# Tuning a minibinder against a Rhodococcus heme-binding protein

The starting design is a 93-residue helical minibinder that lies across a mostly helical surface of a heme-binding protein from Rhodococcus. Every structure and outcome here comes from computation rather than measurement.

Target sequence: MTLTATRAQLALDLARRHAATFDAAVAVSVVDDAGNLMCCSRTDGAASELLESATRTALGAARRMSGTPDGRGVEPAPGVTVDCGVVPAWTPHPADKPGAVGVLAVATSVSGAGPRIVETVIDEIRRFDERHRHNIS

Starting design: SKELREIGKKFLKVAKGFKGIEEFEKYLKKALKKLEKAAKKGEKEEEFKDALEILLIMQFMIDMVQANPKSDPELIKELLALFAEYRKAFNNQ

Here is the predicted structure of the unmutated complex.
């Protein structure tokens, strides 16, 4: 099971939407579990360095998921945090357990916004998948 | 919210051209009705929740039809275009 382009774009859209509710300028990156960048963007007011930080952090997290030793990450600028969440798999086979298929990373200088954005997006996807598990068969 | 509902109805019409997703067509129809009710009542938080549910249903339906090798690729192309329209409208709310 791999991260689909539609799920990656969904996760990115939700992260941008929730960033707006915190009035936070953010950069968002979504990568799959093989280390491929699926999509990324930044909101107005987010420095381009935030996007590099989000992308590198997401790639690093994806490498750790695959068991590959993490190489060299670039430490974010002072006052910037990058938060990551694991994007869950959707599976058409209800007997299969969903696994992690990607990483969503959010970089921001707004204190506390990153973890809440990531948690909210991943929870929204997870709750939707749980509500509809029985309809896969 | 009017734009979201119009795009959702078009999506549902195209989705009927696929096999094996009838339960999700039913859920999409229900979610569209809920969005309409919330919009008439002016309940902005409920409108957002209903619009988000529709977005999630659309994403899931596209993944299902793309996983099925019998799906008509031209109809998938139409669904993807409508999904992109819906996302654009949703993000402009």
């Amino acid at each position: 099971m791999t991260l689909t382009a539609t799920r990656a774009q969904l996760a990115l859209d939700l992260a941008r939407r929730h960033a707006a509710t915190f009035d936070a300028a953010v950069a968002v990156s979504v990568v799959d579990d093989a280390g491929n960048l699926m999509c990324c963007s930044r909101t107005d007011g987010a420095a381009s360095e935030l996007l590099e930080s989000a992308t590198r952090t997401a790639l690093g997290a994806a490498r750790r998921m695959s068991g590959t030793p993490d190489g060299r990450g670039v430490e974010p600028a002072p006052g910037v945090t990058v938060d990551c969440g694991v994007v869950p798999a959707w599976t058409p086979h209800p007997a299969d357990k969903p696994g992690a298929v990607g990483v969503l990373a959010v970089a921001t200088s707004v204190s506390g916004a990153g973890p809440r954005i990531v948690e909210t997006v991943i929870d929204e996807i997870r709750r939707f998948d749980e509500r509809h598990r029985h309809n896969i068969s | 919210s009017k734009e979201l509902r119009e795009i959702g109805k078009k999506f549902l019409k195209v989705a009927k051209g696929f096999k094996g997703i009838e339960e999700f067509e039913k859920y999409l129809k229900k979610a569209l009705k809920k969005l309409e009710k919330a919009a008439k009542k002016g309940e902005k938080e409920e409108e957002f929740k209903d619009a988000l549910e529709i977005l999630l249903i659309m994403q899931f339906m596209i993944d299902m039809v793309q996983a099925n090798p019998k799906s008509d690729p031209e109809l998938i192309k139409e669904l993807l275009a409508l999904f992109a329209e819906y996302r654009k409208a949703f993000n402009n709310q």

The binder's third helix makes most of the contacts, setting Leu52, Leu56 and Phe60 against a hydrophobic patch formed by target Leu10, Leu14, Trp90 and Phe128. Around it, binder Glu53 and Arg87 form salt bridges, while Gln59 and Asp63 meet the target's N-terminal end. Each variant is compared with the parent sequence, meaning the best design so far, and all mutations are in the binder.

## 1. E53I, R87M and Q93I

Should E53I, R87M and Q93I be adopted, the target is predicted to be held far more weakly. No reliable pose emerges. Binder Gln93 only grazes the target, but Glu53 and Arg87 pair with target Arg131 and Asp13, salt bridges that uncharged replacements cannot form.

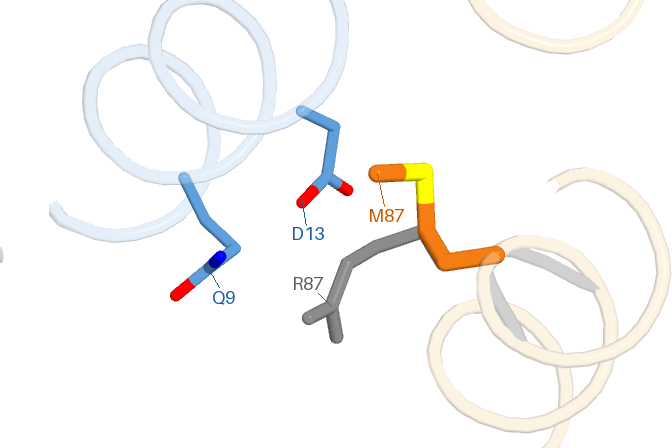
R87M near target Gln9 and Asp13, overlaid on the parent's pose, with the old side chain gray, the new one orange and target residues blue. Only one of the repeated predictions is pictured each time, with dashes for its possible hydrogen bonds; the text follows the consensus of the predictions, so the two can differ.

## 2. F60M

Against the target, the F60M variant is predicted to perform better than the parent sequence. Both side chains rest on target Trp90 and Phe128, so flexible methionine may simply fit those rings more comfortably. F60M is carried forward.

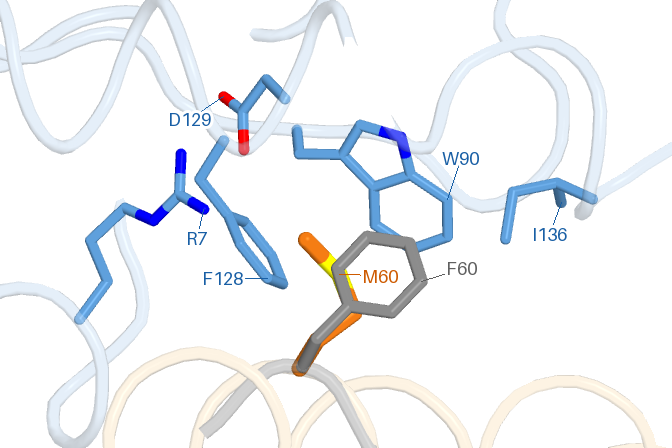
F60M beside target Trp90, Phe128 and Ile136.

## 3. L52E, L55K and I57T

Per the model, L52E, L55K and I57T together probably impair recognition severely. The original side chains cover target Leu14, Leu10 and Phe128, respectively. The new pose is uncertain, but burying charged or polar groups there is likely costly.

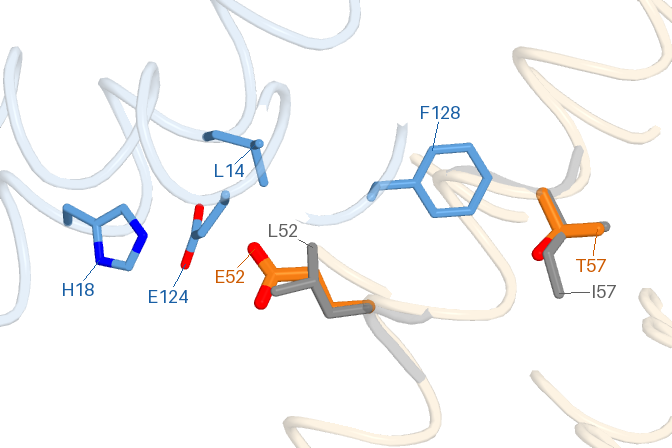
L52E and I57T overlaid on the parent's pose, near target Leu14, Glu124 and Phe128.

## 4. Q59Y

Q59Y greatly weakens predicted binding. Binder Gln59 nestles among target Thr6, Arg7 and Leu10 and hydrogen-bonds to Arg7. Tyrosine may be too bulky for that space, though there is no dependable pose to confirm it.

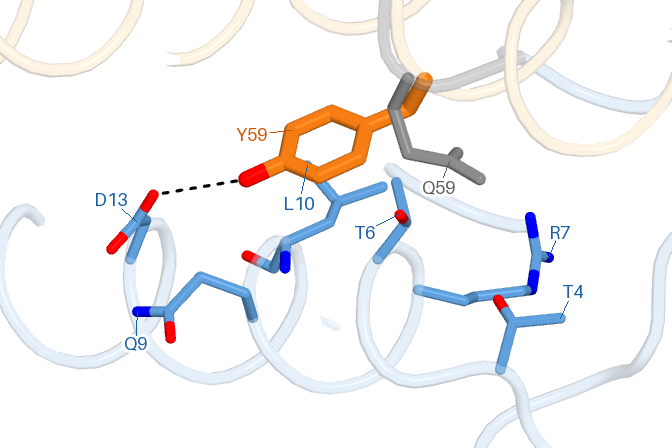
Q59Y among target Thr6, Arg7 and Leu10.

## 5. E53D, L80V and F90L

E53D, L80V and F90L yield a binder expected to grip far less firmly, and its placement is unclear. All three side chains shrink. Asp53 might fall short of target Arg131, and Leu90 might cover less of target Arg17, while the original Leu80 hardly reaches the target anyway.

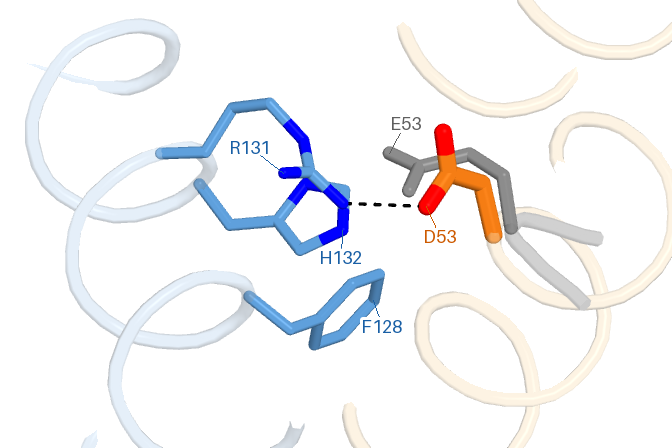
E53D facing target Phe128, Arg131 and His132.

## 6. F48W

For F48W, the forecast is a much looser binder. On the third helix, Phe48 leans on target Arg17, and tryptophan keeps that contact while adding target His18. The contacts alone do not explain the drop.

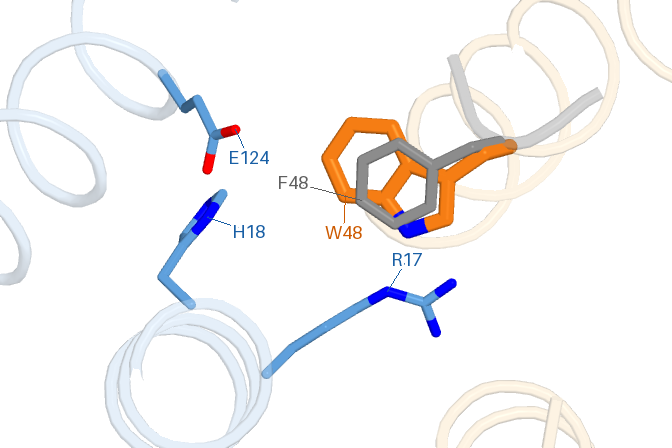
F48W near target Arg17, His18 and Glu124.

## 7. F48K, L55A and I57L

With F48K, L55A and I57L in place, the target is predicted to be held far more tightly. Binder Lys48 only brushes target Arg17, while Ala55 and Leu57 retain the contacts with target Leu10 and Phe128. Binder Met60 now also reaches target Ile136, suggesting that the helix seats better. No single mutation can claim the gain, and all three join the parent sequence.

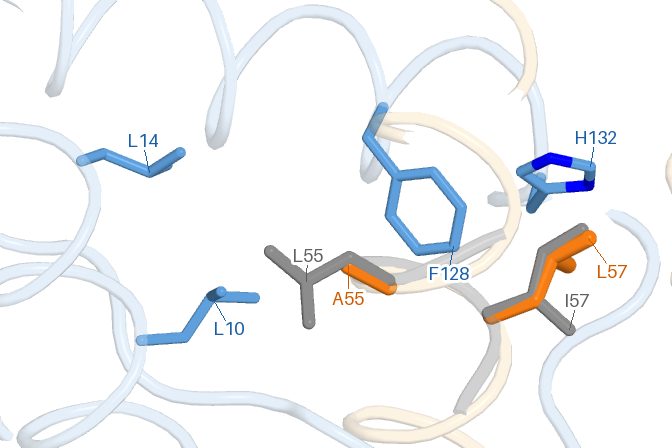
I57L and L55A with target Leu10, Leu14, Phe128 and His132.

## 8. A38K, Q59S and F90K

The variant with A38K, Q59S and F90K performs far worse in the model and has no clear pose. Binder Ala38 makes no lasting target contact, so suspicion falls on losing Gln59's hydrogen bond to target Arg7 and Phe90's packing against target Leu14 and Arg17.

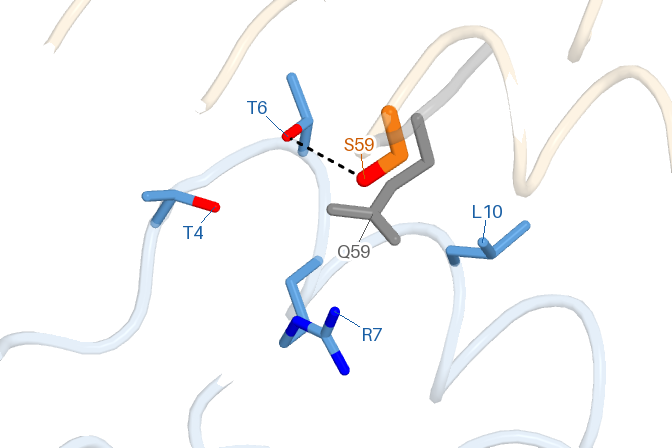
Q59S near target Thr4, Thr6, Arg7 and Leu10.

## 9. L56M, M60F and R87Q

By the model's account, L56M, M60F and R87Q probably damage recognition badly. The set alters packing against target Leu10 and Phe128, reverses the favorable F60M and removes the charge facing target Asp13. With the pose unresolved, any of these could contribute.

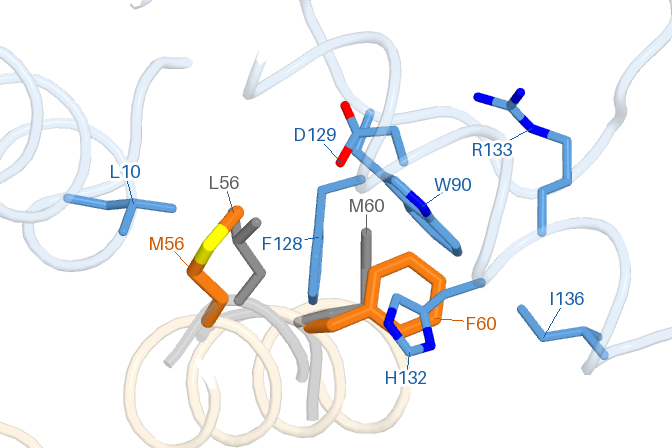
M60F and L56M around target Leu10, Trp90 and Phe128.

## 10. M64I

M64I leaves predicted binding about the same. Isoleucine keeps methionine's contact with target Trp90 and adds target Ile136, so either hydrophobic side chain appears adequate. The parent sequence keeps Met64.

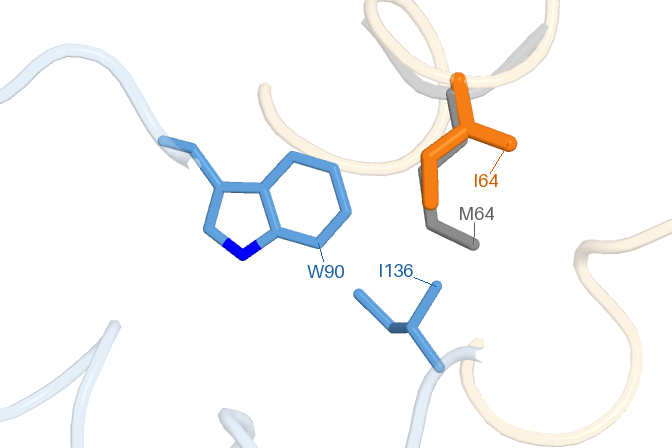
M64I beside target Trp90 and Ile136.

## 11. Q59S

Q59S alone yields a binder expected to grip less firmly. Serine hydrogen-bonds to target Thr6 but gives up glutamine's packing and its bond to target Arg7, so it may be too small. Elsewhere, binder Asn91 gains a hydrogen bond to target Asp13, and binder Phe90 loses its backbone bond to target Arg17.

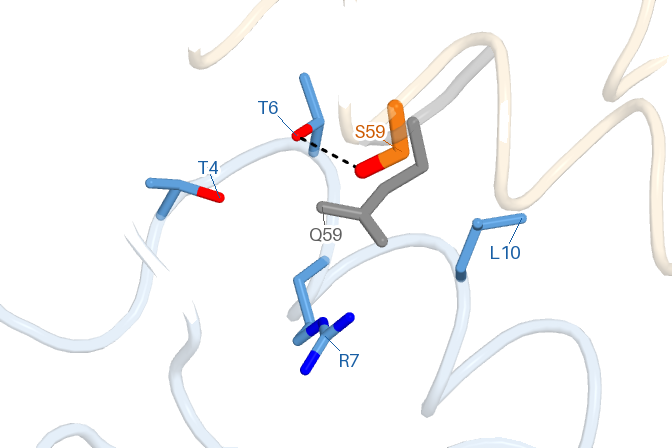
Q59S with target Thr6, Arg7 and Leu10.

## 12. L57Q

For L57Q, the prediction is a far looser hold. Glutamine still touches target Phe128 and adds a hydrogen bond to target His132, and binder Asn91 gains one to target Asp13. However, binder Phe24 and Met60 lose contact with target His132 and Ile136, respectively. The new bonds apparently cannot repay the lost packing.

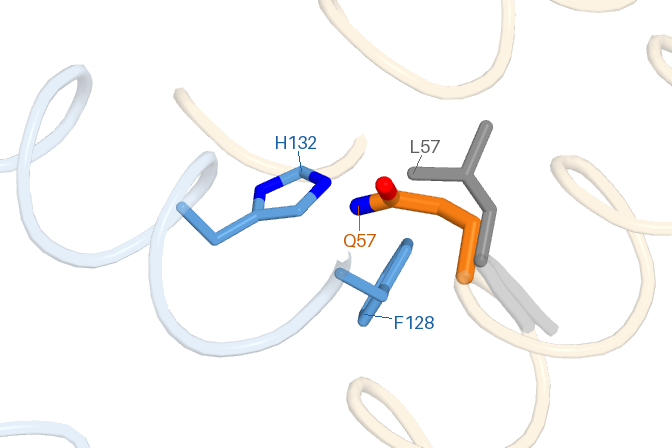
L57Q next to target Phe128 and His132.

## 13. K48W, Q59H and L80N

Should K48W, Q59H and L80N be introduced, the modelled hold becomes much weaker, with no trustworthy pose. Tryptophan at 48 and replacements of Gln59 have already fared poorly alone. Binder Leu80 only skims target Thr6, so a polar residue there may instead disturb the binder's own packing.

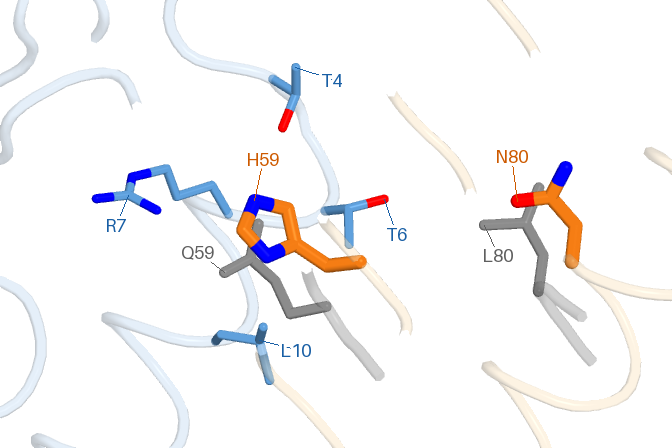
Q59H and L80N near target Thr6, Arg7 and Leu10.

## 14. L52F, D63N and R87M

Against the target, the L52F, D63N and R87M variant is computed to perform far worse. The binder shifts: residue 52 leaves target Leu14 and Glu124 for Ala61, Arg64 and Met65, and residue 63 trades hydrogen bonds with target Thr4 and Thr6 for Asp83. The salt bridge to target Asp13 also disappears, suggesting that the original residues together help position the binder.

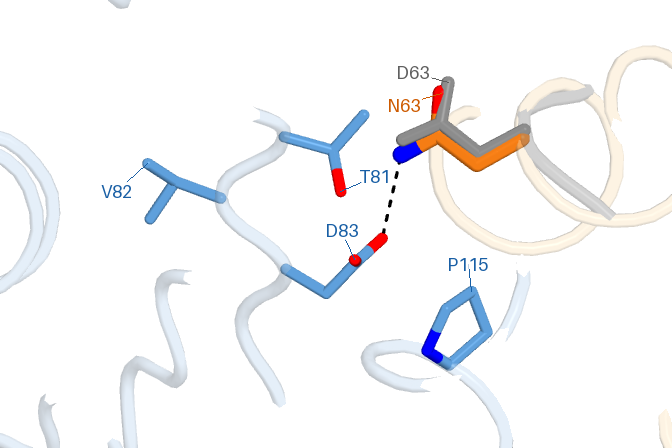
D63N near target Thr81, Val82 and Asp83, with the parent overlaid on the new pose.

## 15. E53N, M60W and M64R

Per the model, E53N, M60W and M64R probably reduce recognition sharply. Binder Trp60 and Arg64 add hydrogen bonds to target Asp129 and the backbone of target Ile136. These seem insufficient to offset losing the salt bridge to target Arg131 and binder Phe24's contacts with target His132 and Asn135.

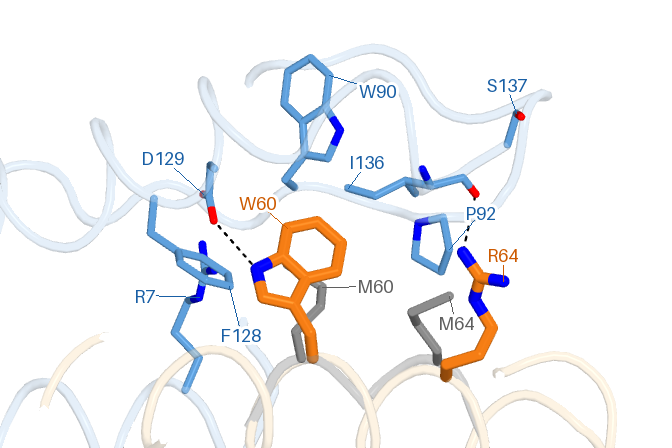
M60W and M64R among target Trp90, Phe128, Asp129 and Ile136.

## 16. Y27W, K48E and D63F

Y27W, K48E and D63F greatly weaken computed binding and leave the pose in doubt. Binder Tyr27 hydrogen-bonds to target Asn135, and Asp63 to target Thr4 and Thr6. A phenylalanine side chain cannot make such bonds, though either other mutation may also matter.

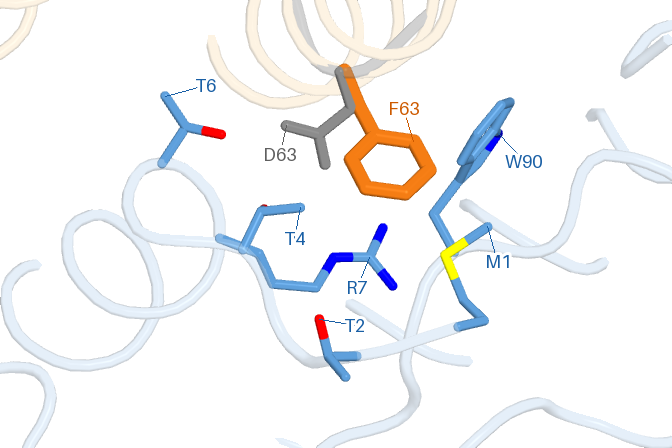
D63F overlaid on the parent's pose, near target Thr4, Thr6 and Arg7.

## 17. K48L

K48L yields a binder predicted to grip much less firmly. Both side chains only graze target Arg17, yet binder Met60 and Phe90 lose contact with target Ile136 and Leu14, respectively. This edge position may prefer a water-friendly side chain, but its own contacts offer no explanation.

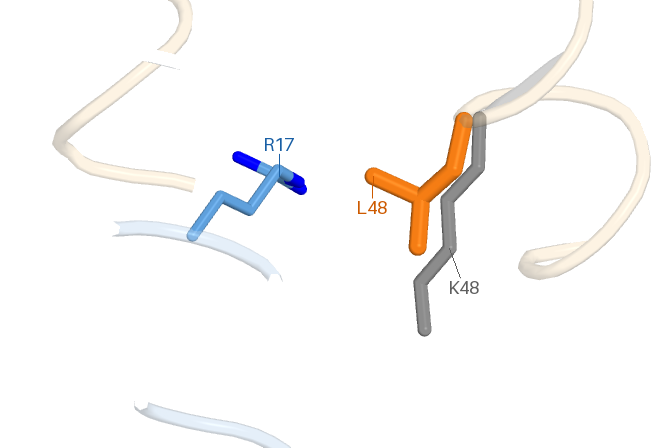
K48L beside target Arg17.

## 18. L56F, L57I and R87Q

For L56F, L57I and R87Q, the expected result is a far looser binder. Phe56 additionally reaches target Leu14, Glu124 and Ile125, Ile57 stays on target Phe128, and Gln87 replaces the salt bridge to target Asp13 with a hydrogen bond. Binder Phe24, Asp63 and Phe90 all lose contacts, perhaps because the larger ring unseats the interface.

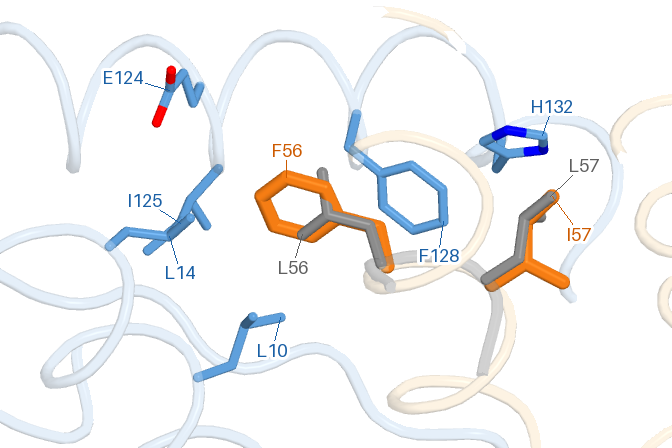
L56F and L57I among target Leu10, Leu14, Ile125 and Phe128.

## 19. G20L

Should G20L be adopted, the target is predicted to be held more weakly. Neither residue at this loop position steadily touches the target, so contacts do not explain it. The loop may need a backbone shape that glycine adopts more easily.

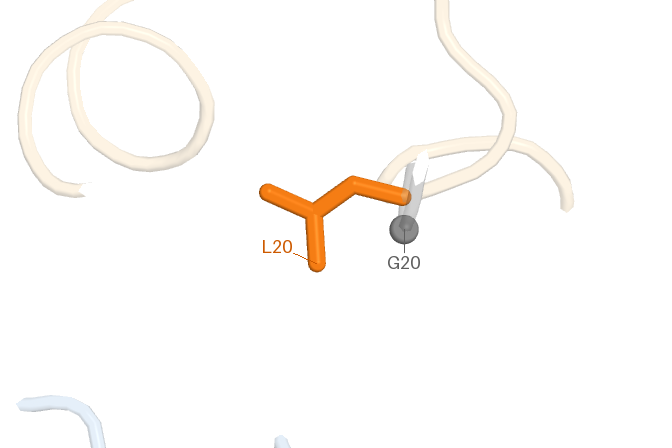
G20L, with no target residue near enough to draw.

## What this target wants

The best design is variant 7, which carries F48K, L55A, I57L and F60M. It has a confidently modelled interface and is predicted to bind far better than the start.

Final design: SKELREIGKKFLKVAKGFKGIEEFEKYLKKALKKLEKAAKKGEKEEEKKDALEIALLMQMMIDMVQANPKSDPELIKELLALFAEYRKAFNNQ

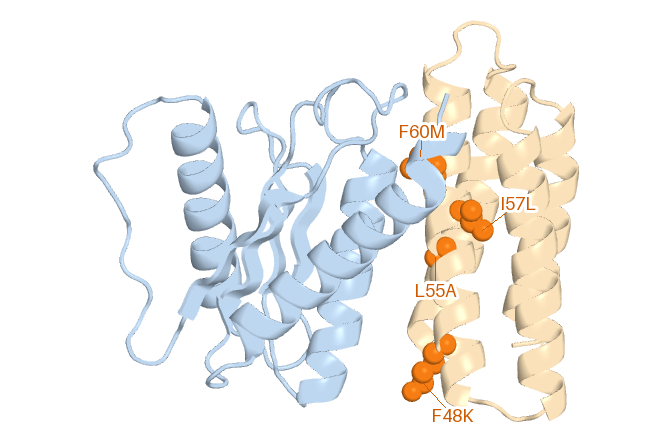
The final complex, with the target pale blue, the binder pale orange and side chains that differ from the start as orange spheres.

The predictions favor a hydrophobic center of modest, nonaromatic side chains. Binder Leu52, Ala55, Leu56, Leu57 and Met60 cover target Leu10, Leu14, Trp90 and Phe128, and binder position 64 accepts methionine or isoleucine. Aromatic residues sit on the flanks, with binder Phe24 and Tyr27 on target His132 and Asn135, and binder Phe90 on target Leu14 and Arg17.

Single mutations support keeping binder Gln59, Lys48 and Gly20. The predictions also favor binder Glu53 and Arg87 opposite target Arg131 and Asp13, and binder Asp63 beside target Thr4 and Thr6, although these three are only ever changed alongside other residues.

The changes to avoid, on this evidence, are polar groups in the hydrophobic center, oversized rings at binder positions 56, 59 and 60, large hydrophobic residues at 48, and the removal of either salt bridge. Several variants gain contacts yet fare worse, so a new contact is worth judging by what it costs elsewhere in the interface.